# Mutating an antibody Fv against an HPt domain

The surface this antibody covered at the start lay where a loop of the target ran into its helices, with leucines, an isoleucine and a tyrosine beside acidic side chains. The target was an HPt domain-containing protein from Planctomycetota, possibly one domain of a longer chain. Every structure and outcome here reflects a computed view of the interface, not a laboratory measurement.

Target sequence: MTGTPTKSEPLCSLLGEDPELRDIVELFVEEMAERISSLLDGLNGSDWEGLRRRAHQLKGAAGSYGFPPITDSASRLEEAIRKSHPEGEIRRLVEELVDLCGRAQAAP

Starting Fv: VH: EVKLLESGGGLVQPGGSLKLSCAASGFNFSLLWMNWVRQAPGKGLEWIGEINPDSTTINYTPSLKDKFIISRDNAKNTLYLQMIKVRSEDTALYYCVRSIGGFKILLSWGQGTLVTVSA VL: QAVVTQESALTTSPGETVTLTCRSSTGLDPDRPYANWVQEKPDHLFTGLIGGTKIRLPGVPARFSGSLIGDKAALTITGAQTEDEAIYFCALASGNSLVFGGGTKLTVL

Predicted complex (target, then binder):
Amino acid sequence: MTGTPTKSEPLCSLLGEDPELRDIVELFVEEMAERISSLLDGLNGSDWEGLRRRAHQLKGAAGSYGFPPITDSASRLEEAIRKSHPEGEIRRLVEELVDLCGRAQAAP
Amino acid sequence: EVKLLESGGGLVQPGGSLKLSCAASGFNFSLLWMNWVRQAPGKGLEWIGEINPDSTTINYTPSLKDKFIISRDNAKNTLYLQMIKVRSEDTALYYCVRSIGGFKILLSWGQGTLVTVSA
Amino acid sequence: QAVVTQESALTTSPGETVTLTCRSSTGLDPDRPYANWVQEKPDHLFTGLIGGTKIRLPGVPARFSGSLIGDKAALTITGAQTEDEAIYFCALASGNSLVFGGGTKLTVL
């Protein structure tokens, strides 16, 4: 498992070196723009249950495609919403998750 | 190159037990879901079950859950299928299959190992 | 308990477009509405083609595509070739398990 990348570095999949999986991981990465938009729409519309569902789905998908930092961030966001944490904390967690998703790529 | 090699098949009497192995190489075995699938002579495919990377989730076709035990040893890059109290309908080629997202995307298949249950 | 149904046999010619279908007796699982397509060639050589309904696996020719058509999963071969003669299995989710169809024997003449 790779450590948390620095802010400026790409976040590479643990599966990116697998000959059968690189292209499949690329397809997941290409979906990130839509996932980012969906998270931001949920936050901006104060749709907390929708945001929790999206975080839950991303937690599972990111784990399957080899992105543990995204899984961890999505899990924290899901939990913060479930426990009714302050909106400021939820916004910060969404922004963290969006940043990680934006830096995702299949291989270096 | 991804390789999946099943072994441990052979002749077994009804009521007996048998443990199949699948040796994996060419990928990081510890990150992927693994599956067992079988094909009886002249028949189609039957999914037996799946196991996630850390063995915390194991799912079976409901009618088969008392007949088989799936396990894995990530240190040995090996998937296992324990067959319990075999019957003649368990005669089949047994395949291991790697996957991503559980059974969402089935990837590489092994060549299969033949189990023959004969009195 | 779902039964997954496929055409038992289809015949096509080189260059033609053919679509194989795959249907669950209980409908697609709304939580897991994805399909796998696998090709069987002699002797019992299985090759994954499509996963997640639409995702073509690496090395699979571009003429193979997966889709949903209504309540069915579909495998389309655009411009069939003689080497595409094979048995094609689909698999659909049923609860926490995967169910294969009976397979479609595709003949290319």

The prefixes H: and L: mark the antibody's heavy and light chains, and target residues have no prefix. Numbering runs sequentially along each chain, not by an antibody scheme.

In the starting model, H:Leu31 and H:Leu32 of CDR-H1 rested on the target's leucines. In CDR-H3, H:Arg98 formed salt bridges with Asp18 and Glu20, H:Ser108 hydrogen-bonded to Glu20, and H:Ile100, H:Ile105 and H:Leu107 covered Leu21, Ile24 and Tyr65. CDR-L2 reached Glu20, Ile24 and Leu27. This design was the first running best.

## L:Leu28 to Ile and L:Ile55 to Asn

With these mutations applied, predicted binding was roughly maintained, and the running best stood. Position 28 in CDR-L1 had no stable contact either way. In CDR-L2, L:Ile55 had leaned on Leu27, which the polar asparagine only grazed. Elsewhere, H:Lys104 gained a hydrogen bond to Tyr65 and H:Leu32 left Leu15. The Leu27 contact appeared dispensable.

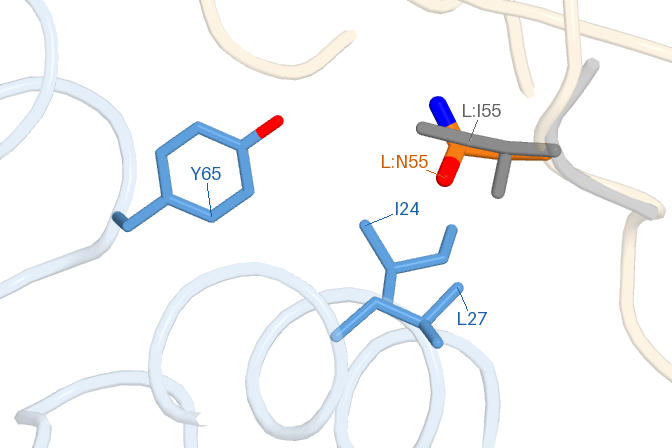
L:Ile55 to Asn near Ile24, Leu27 and Tyr65, with the old side chain gray, the new one orange and target residues blue. Each close-up shows one of several predicted models, with close polar atoms joined by dashes; a bond that most other predictions lack is treated as absent in the text.

## H:Pro53 to Gly and L:Ala93 to Thr

In predicted standing, this variant about matched the running best and was not kept. Neither position, in CDR-H2 and CDR-L3 respectively, engaged the target before or after. L:Ile55 slipped off Leu27, again at no evident cost.

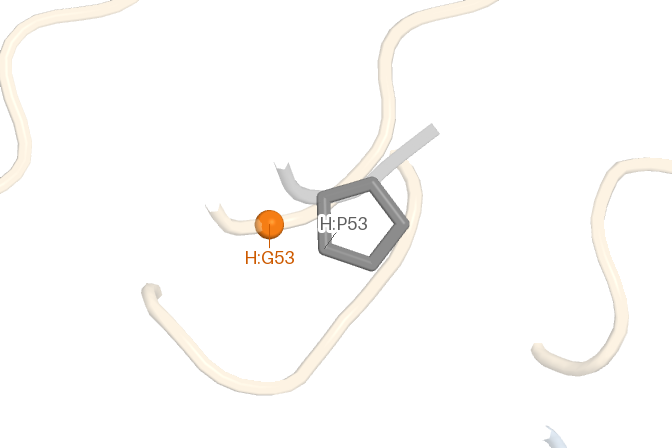
H:Pro53 to Gly, with no target residue near enough to draw.

## H:Leu107 to Tyr

When the binder underwent this mutation, its complex was expected to form less readily. The CDR-H3 leucine had sat against Leu21, whereas the variant could not be placed reliably on the target. A larger ring with a polar tip may have been a poor fit for this nonpolar spot. Leucine stayed.

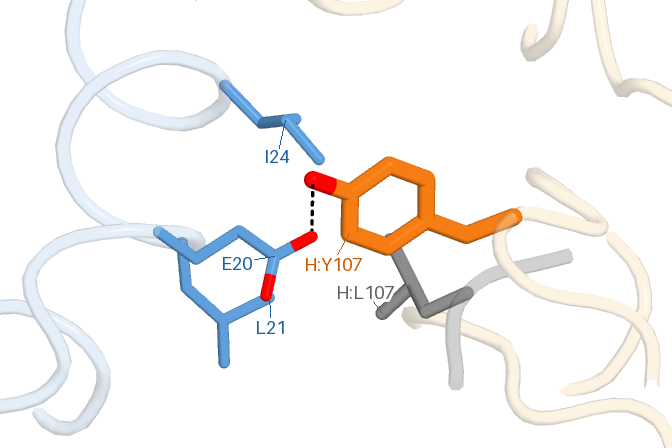
H:Leu107 to Tyr beside Glu20, Leu21 and Ile24.

## H:Leu31 to Ile and L:Ile55 to Thr

The computed call for this pair was that binding stayed about flat, so neither was adopted. H:Ile31 covered Leu14 and Leu15 just as leucine had, consistent with their similar size and hydrophobicity. L:Thr55 rested on Ile24 instead of Leu27, another sign that this position was accommodating.

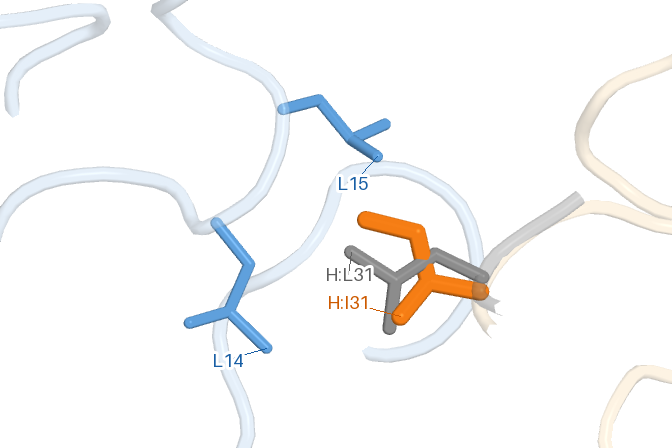
H:Leu31 to Ile beside Leu14 and Leu15.

## H:Arg98 to Thr and H:Ile100 to Val

Introducing these CDR-H3 mutations brought a decline in predicted binding, and both were dropped. Threonine could not supply the positive charge that had paired with Asp18 and Glu20, and valine shortened the side chain that had met Leu21 and Tyr65. No dependable binding arrangement emerged. The missing charge was a plausible cause, though the pair left that unproven.

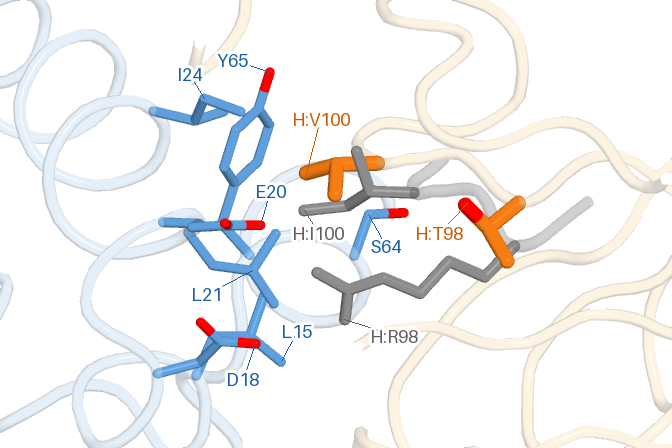
H:Arg98 to Thr and H:Ile100 to Val amid Asp18, Glu20, Leu21 and Tyr65.

## H:Phe27 to Val and H:Ile100 to Arg

With both in place, binding was presumably reduced, as the prediction ranked this variant below the running best and left its placement uncertain. H:Phe27 in CDR-H1 had only brushed Asp18. A long, charged arginine may have suited Leu21 and Tyr65 poorly, but losing the phenylalanine could also have unsettled its loop. Neither mutation was kept.

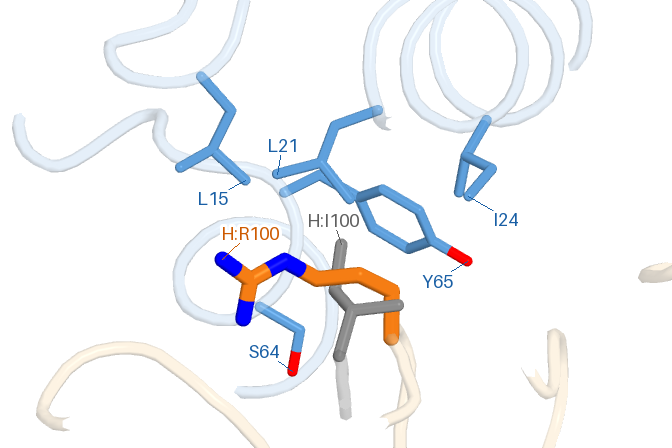
H:Ile100 to Arg near Leu15, Leu21, Ser64 and Tyr65.

## H:Ile100 to Ala and L:Arg32 to Asp

This variant far outperformed the running best in the prediction and replaced it. H:Ala100 kept the contact with Leu21 but gave up Tyr65, which H:Ile105 now covered. In CDR-L1, arginine had made no lasting contact, whereas L:Asp32 hydrogen-bonded to His56. H:Leu107 also reached Glu20, L:Ile55 moved from Leu27 to Ile24, and H:Leu32 loosened from Leu15 and Leu21.

The smaller alanine may have let CDR-H3 settle differently. The charge reversal may have suited the helix bearing His56, which also carried Arg52 and Arg53. Because the mutations arrived together, neither could be credited alone.

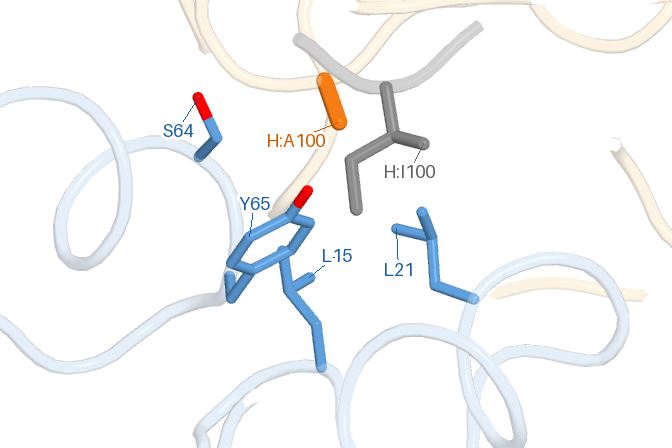
H:Ile100 to Ala near Leu15, Leu21, Ser64 and Tyr65.

## H:Gly101 to Tyr

Once the binder carried this mutation, the complex was predicted to form less readily, and glycine was retained. The glycine had just skimmed Ser64, while tyrosine lay against Gly60 and Ser64. The added contact did not explain the decline. Perhaps CDR-H3 needed glycine's backbone freedom, or had little room so near the helix.

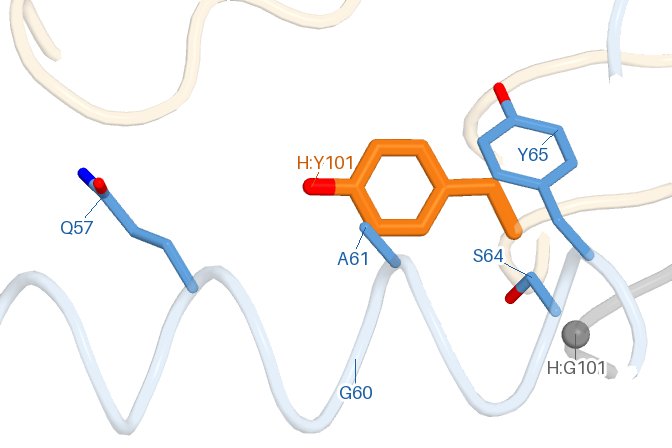
H:Gly101 to Tyr facing Gly60, Ala61, Ser64 and Tyr65.

## H:Leu32 to His and L:Pro58 to Leu

Here the call was that modelled binding went sharply down, and the pair was discarded. H:His32 pressed on Leu15, which leucine had only grazed, and L:Leu58 added Pro19 to proline's contact with Glu20. H:Ala100 also reached Ser64, and L:Pro30 made a backbone hydrogen bond to Arg53.

However, H:Arg98 and H:Leu107 lost their packing against Glu20, and the framework residue H:Val2 left Pro19. Disturbing the fit around this acidic loop may have outweighed the gains.

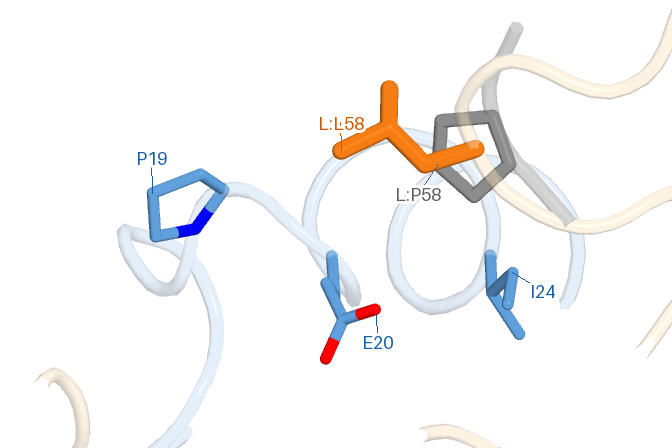
L:Pro58 to Leu beside Pro19, Glu20 and Ile24.

## H:Phe27 to Arg and H:Arg98 to Ser

Introducing these mutations gave a steep decline in predicted binding, with no convincing placement on the target, and the running best held. Serine removed the salt bridges to Asp18 and Glu20. An arginine at position 27, where phenylalanine had brushed Asp18 and Pro19, did not make up for it. Both variants lacking H:Arg98 had lost ground, suggesting that it was an anchor, although each carried a second mutation.

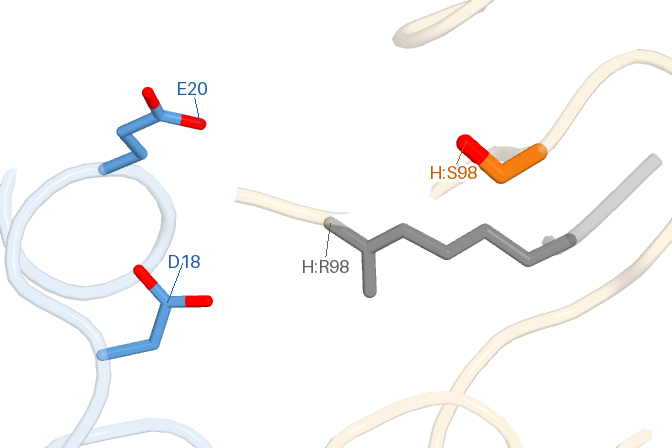
H:Arg98 to Ser beside Asp18 and Glu20.

## H:Phe103 to Glu

With this mutation applied, predicted binding was enhanced, and the variant became the running best. The CDR-H3 phenylalanine had found no stable partner. Glutamate lay against Ala61 and hydrogen-bonded to Tyr65, while its backbone bonded to Ser64. H:Gly102 gained a backbone hydrogen bond to Ser64 too, and H:Ala100 now touched that serine.

This single mutation could take the credit. A carboxylate is a good acceptor for a tyrosine hydroxyl, and that pairing probably helped hold the loop against the helix.

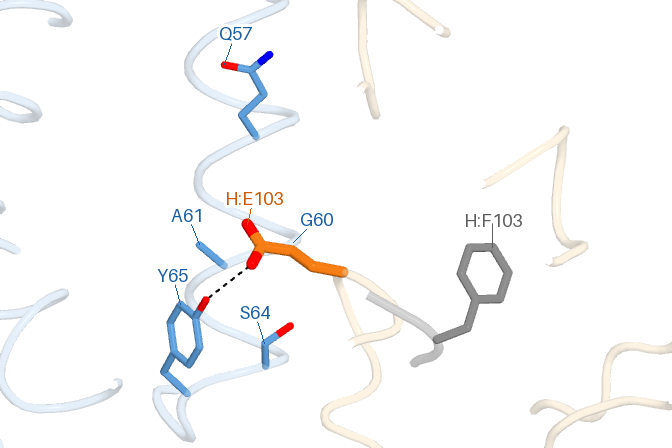
H:Phe103 to Glu near Ala61, Ser64 and Tyr65, with the old binder laid onto the new pose.

## L:Leu28 to Ile and L:Ala93 to Val

This variant outperformed the running best in the prediction, and both mutations were carried forward. Neither position held a contact with the target before or after. Nearby in CDR-L1, however, L:Pro30 came to rest on Arg53, and L:Asp31 gained a backbone hydrogen bond to Gln57.

The branched side chains may have adjusted the loop's shape indirectly. L:Ile28 had earlier appeared in a neutral variant, but with a different partner and background, so its share remained unclear.

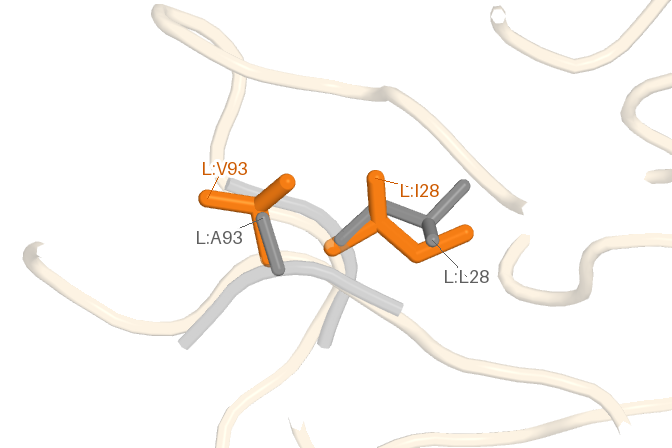
L:Leu28 to Ile and L:Ala93 to Val, with no target residue within drawing range.

## H:Pro53 to Gly and H:Glu103 to Pro

When the binder underwent these mutations, the complex was expected to form far less readily, and they were rejected. Position 53 again stayed off the target. H:Pro103 lost glutamate's contacts with Ala61, Ser64 and Tyr65. L:Pro30 also let go of Arg53 and Gln57, though L:Asp31 gained packing on Arg53 and escaped the like charge of Glu49.

Proline has neither a carboxylate nor a backbone NH. Since H:Gly53 had been tolerated earlier, position 103 was the likelier cause.

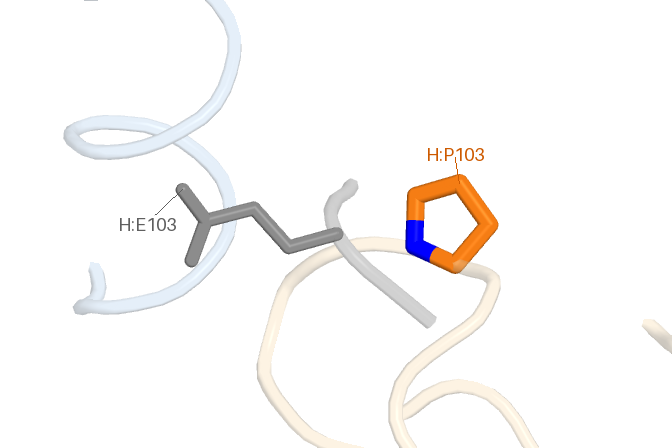
H:Glu103 to Pro, with the old binder laid onto the new pose and no target residue close enough to show.

## H:Ala100 to His and H:Ser108 to Arg

The call for this pair was that predicted binding went down, leaving the running best unchanged. Histidine added Tyr65 to alanine's contacts with Leu21 and Ser64. H:Arg108 exchanged serine's hydrogen bonds to Glu20 for packing and a salt bridge, and H:Val2 also reached Glu20.

Meanwhile, H:Glu103 lost its backbone bond to Ser64, and both it and H:Ile105 stopped packing against Tyr65. The histidine may have crowded its neighbors, though the arginine could have contributed.

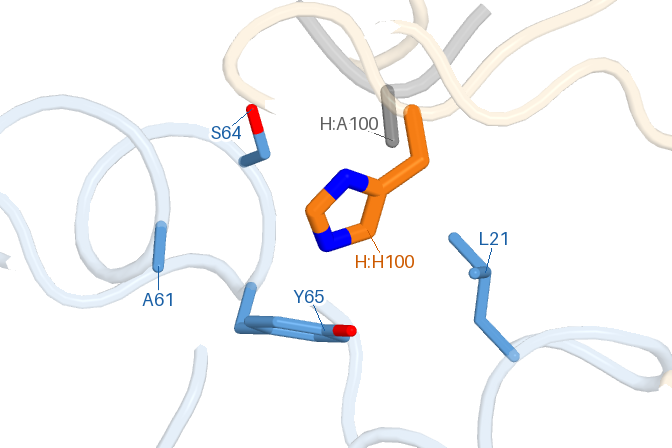
H:Ala100 to His among Leu21, Ala61, Ser64 and Tyr65.

## H:Ala100 to Ile and H:Glu103 to Ile

Introducing both isoleucines produced a large decline in modelled binding, and neither was kept. H:Ile100 touched Leu21, Ile24 and Tyr65 but left Ser64, while H:Ile103 retained none of glutamate's contacts. The binder shifted on the target. H:Leu32 reached Leu21 and L:Pro58 reached Ile24, but H:Val2 left Pro19, H:Leu107 left Glu20, and H:Ser108 lost its backbone bond to Glu20. Extra hydrophobic contact apparently could not replace the polar ties.

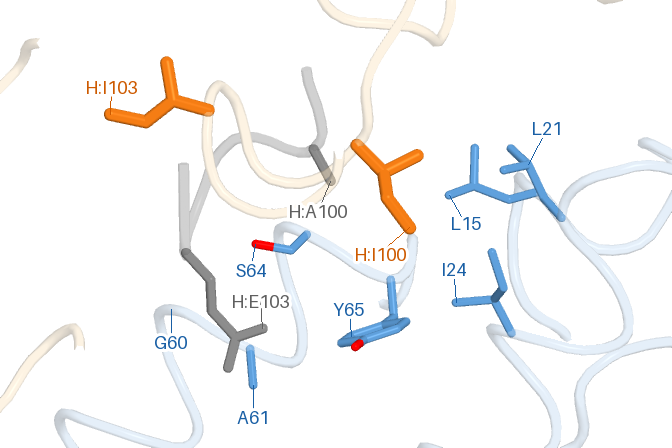
H:Ala100 to Ile and H:Glu103 to Ile near Leu21, Ile24, Ser64 and Tyr65.

## H:Leu107 to Gln

With this mutation applied, predicted binding was greatly reduced, so leucine stayed. It had nestled against Glu20 and Leu21, and the glutamine variant had no trustworthy placement. Glutamine is near leucine in size but polar. Together with the tyrosine result, this suggested a need for a compact, nonpolar side chain.

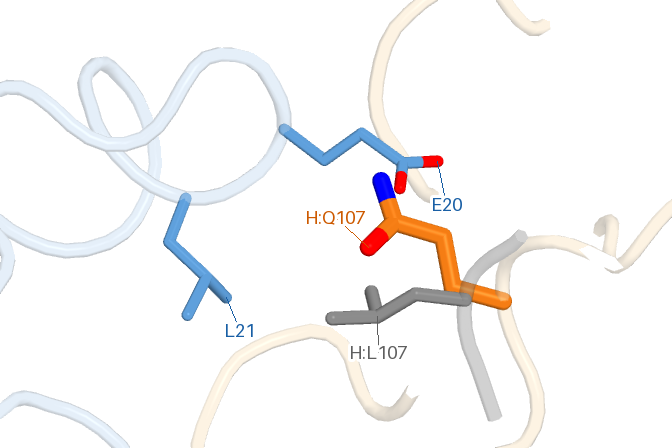
H:Leu107 to Gln beside Glu20 and Leu21, with the variant laid onto the earlier design's pose.

## The best design

The overall best combined H:Ile100 to Ala, H:Phe103 to Glu, L:Leu28 to Ile, L:Arg32 to Asp and L:Ala93 to Val. Its predicted binding ranked far above the start, with a confidently modelled interface.

Final Fv: VH: EVKLLESGGGLVQPGGSLKLSCAASGFNFSLLWMNWVRQAPGKGLEWIGEINPDSTTINYTPSLKDKFIISRDNAKNTLYLQMIKVRSEDTALYYCVRSAGGEKILLSWGQGTLVTVSA VL: QAVVTQESALTTSPGETVTLTCRSSTGIDPDDPYANWVQEKPDHLFTGLIGGTKIRLPGVPARFSGSLIGDKAALTITGAQTEDEAIYFCALVSGNSLVFGGGTKLTVL

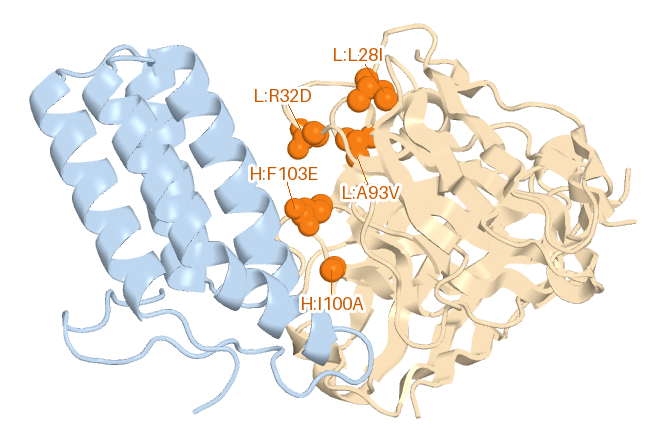
The whole final complex, with the target pale blue, the binder pale orange and side chains that differ from the start as orange spheres.

## What this target wants from a binder

At the acidic loop, the predictions favored H:Arg98 pairing with Asp18 and Glu20, supported by hydrogen bonds from H:Ser108. On the nonpolar patch, they favored leucine at H:107 against Leu21, with H:Ile105 on Tyr65 and leucine or isoleucine at H:31 over Leu14 and Leu15.

Along Ala61, Ser64 and Tyr65, they favored a close-lying CDR-H3 with glycine at H:101 and a hydrogen-bonding glutamate at H:103. A small residue at H:100 also seemed preferred, though that position was never changed alone.

The best model set an acidic CDR-L1 against the basic helix. L:Asp32 bonded to His56, and L:Asp31 formed salt bridges with Arg52 and Arg53 despite lying near Glu49. L:Ile28 and L:Val93 may have supported that loop indirectly, while L:55 tolerated variety.

The predictions argued against removing H:Arg98, putting tyrosine or glutamine at H:107, adding bulk at H:100 or H:101, placing nonpolar residues at H:103, and combining H:His32 with L:Leu58. They did not reward new contacts that came at the expense of the hold on Glu20, Ser64 and Tyr65.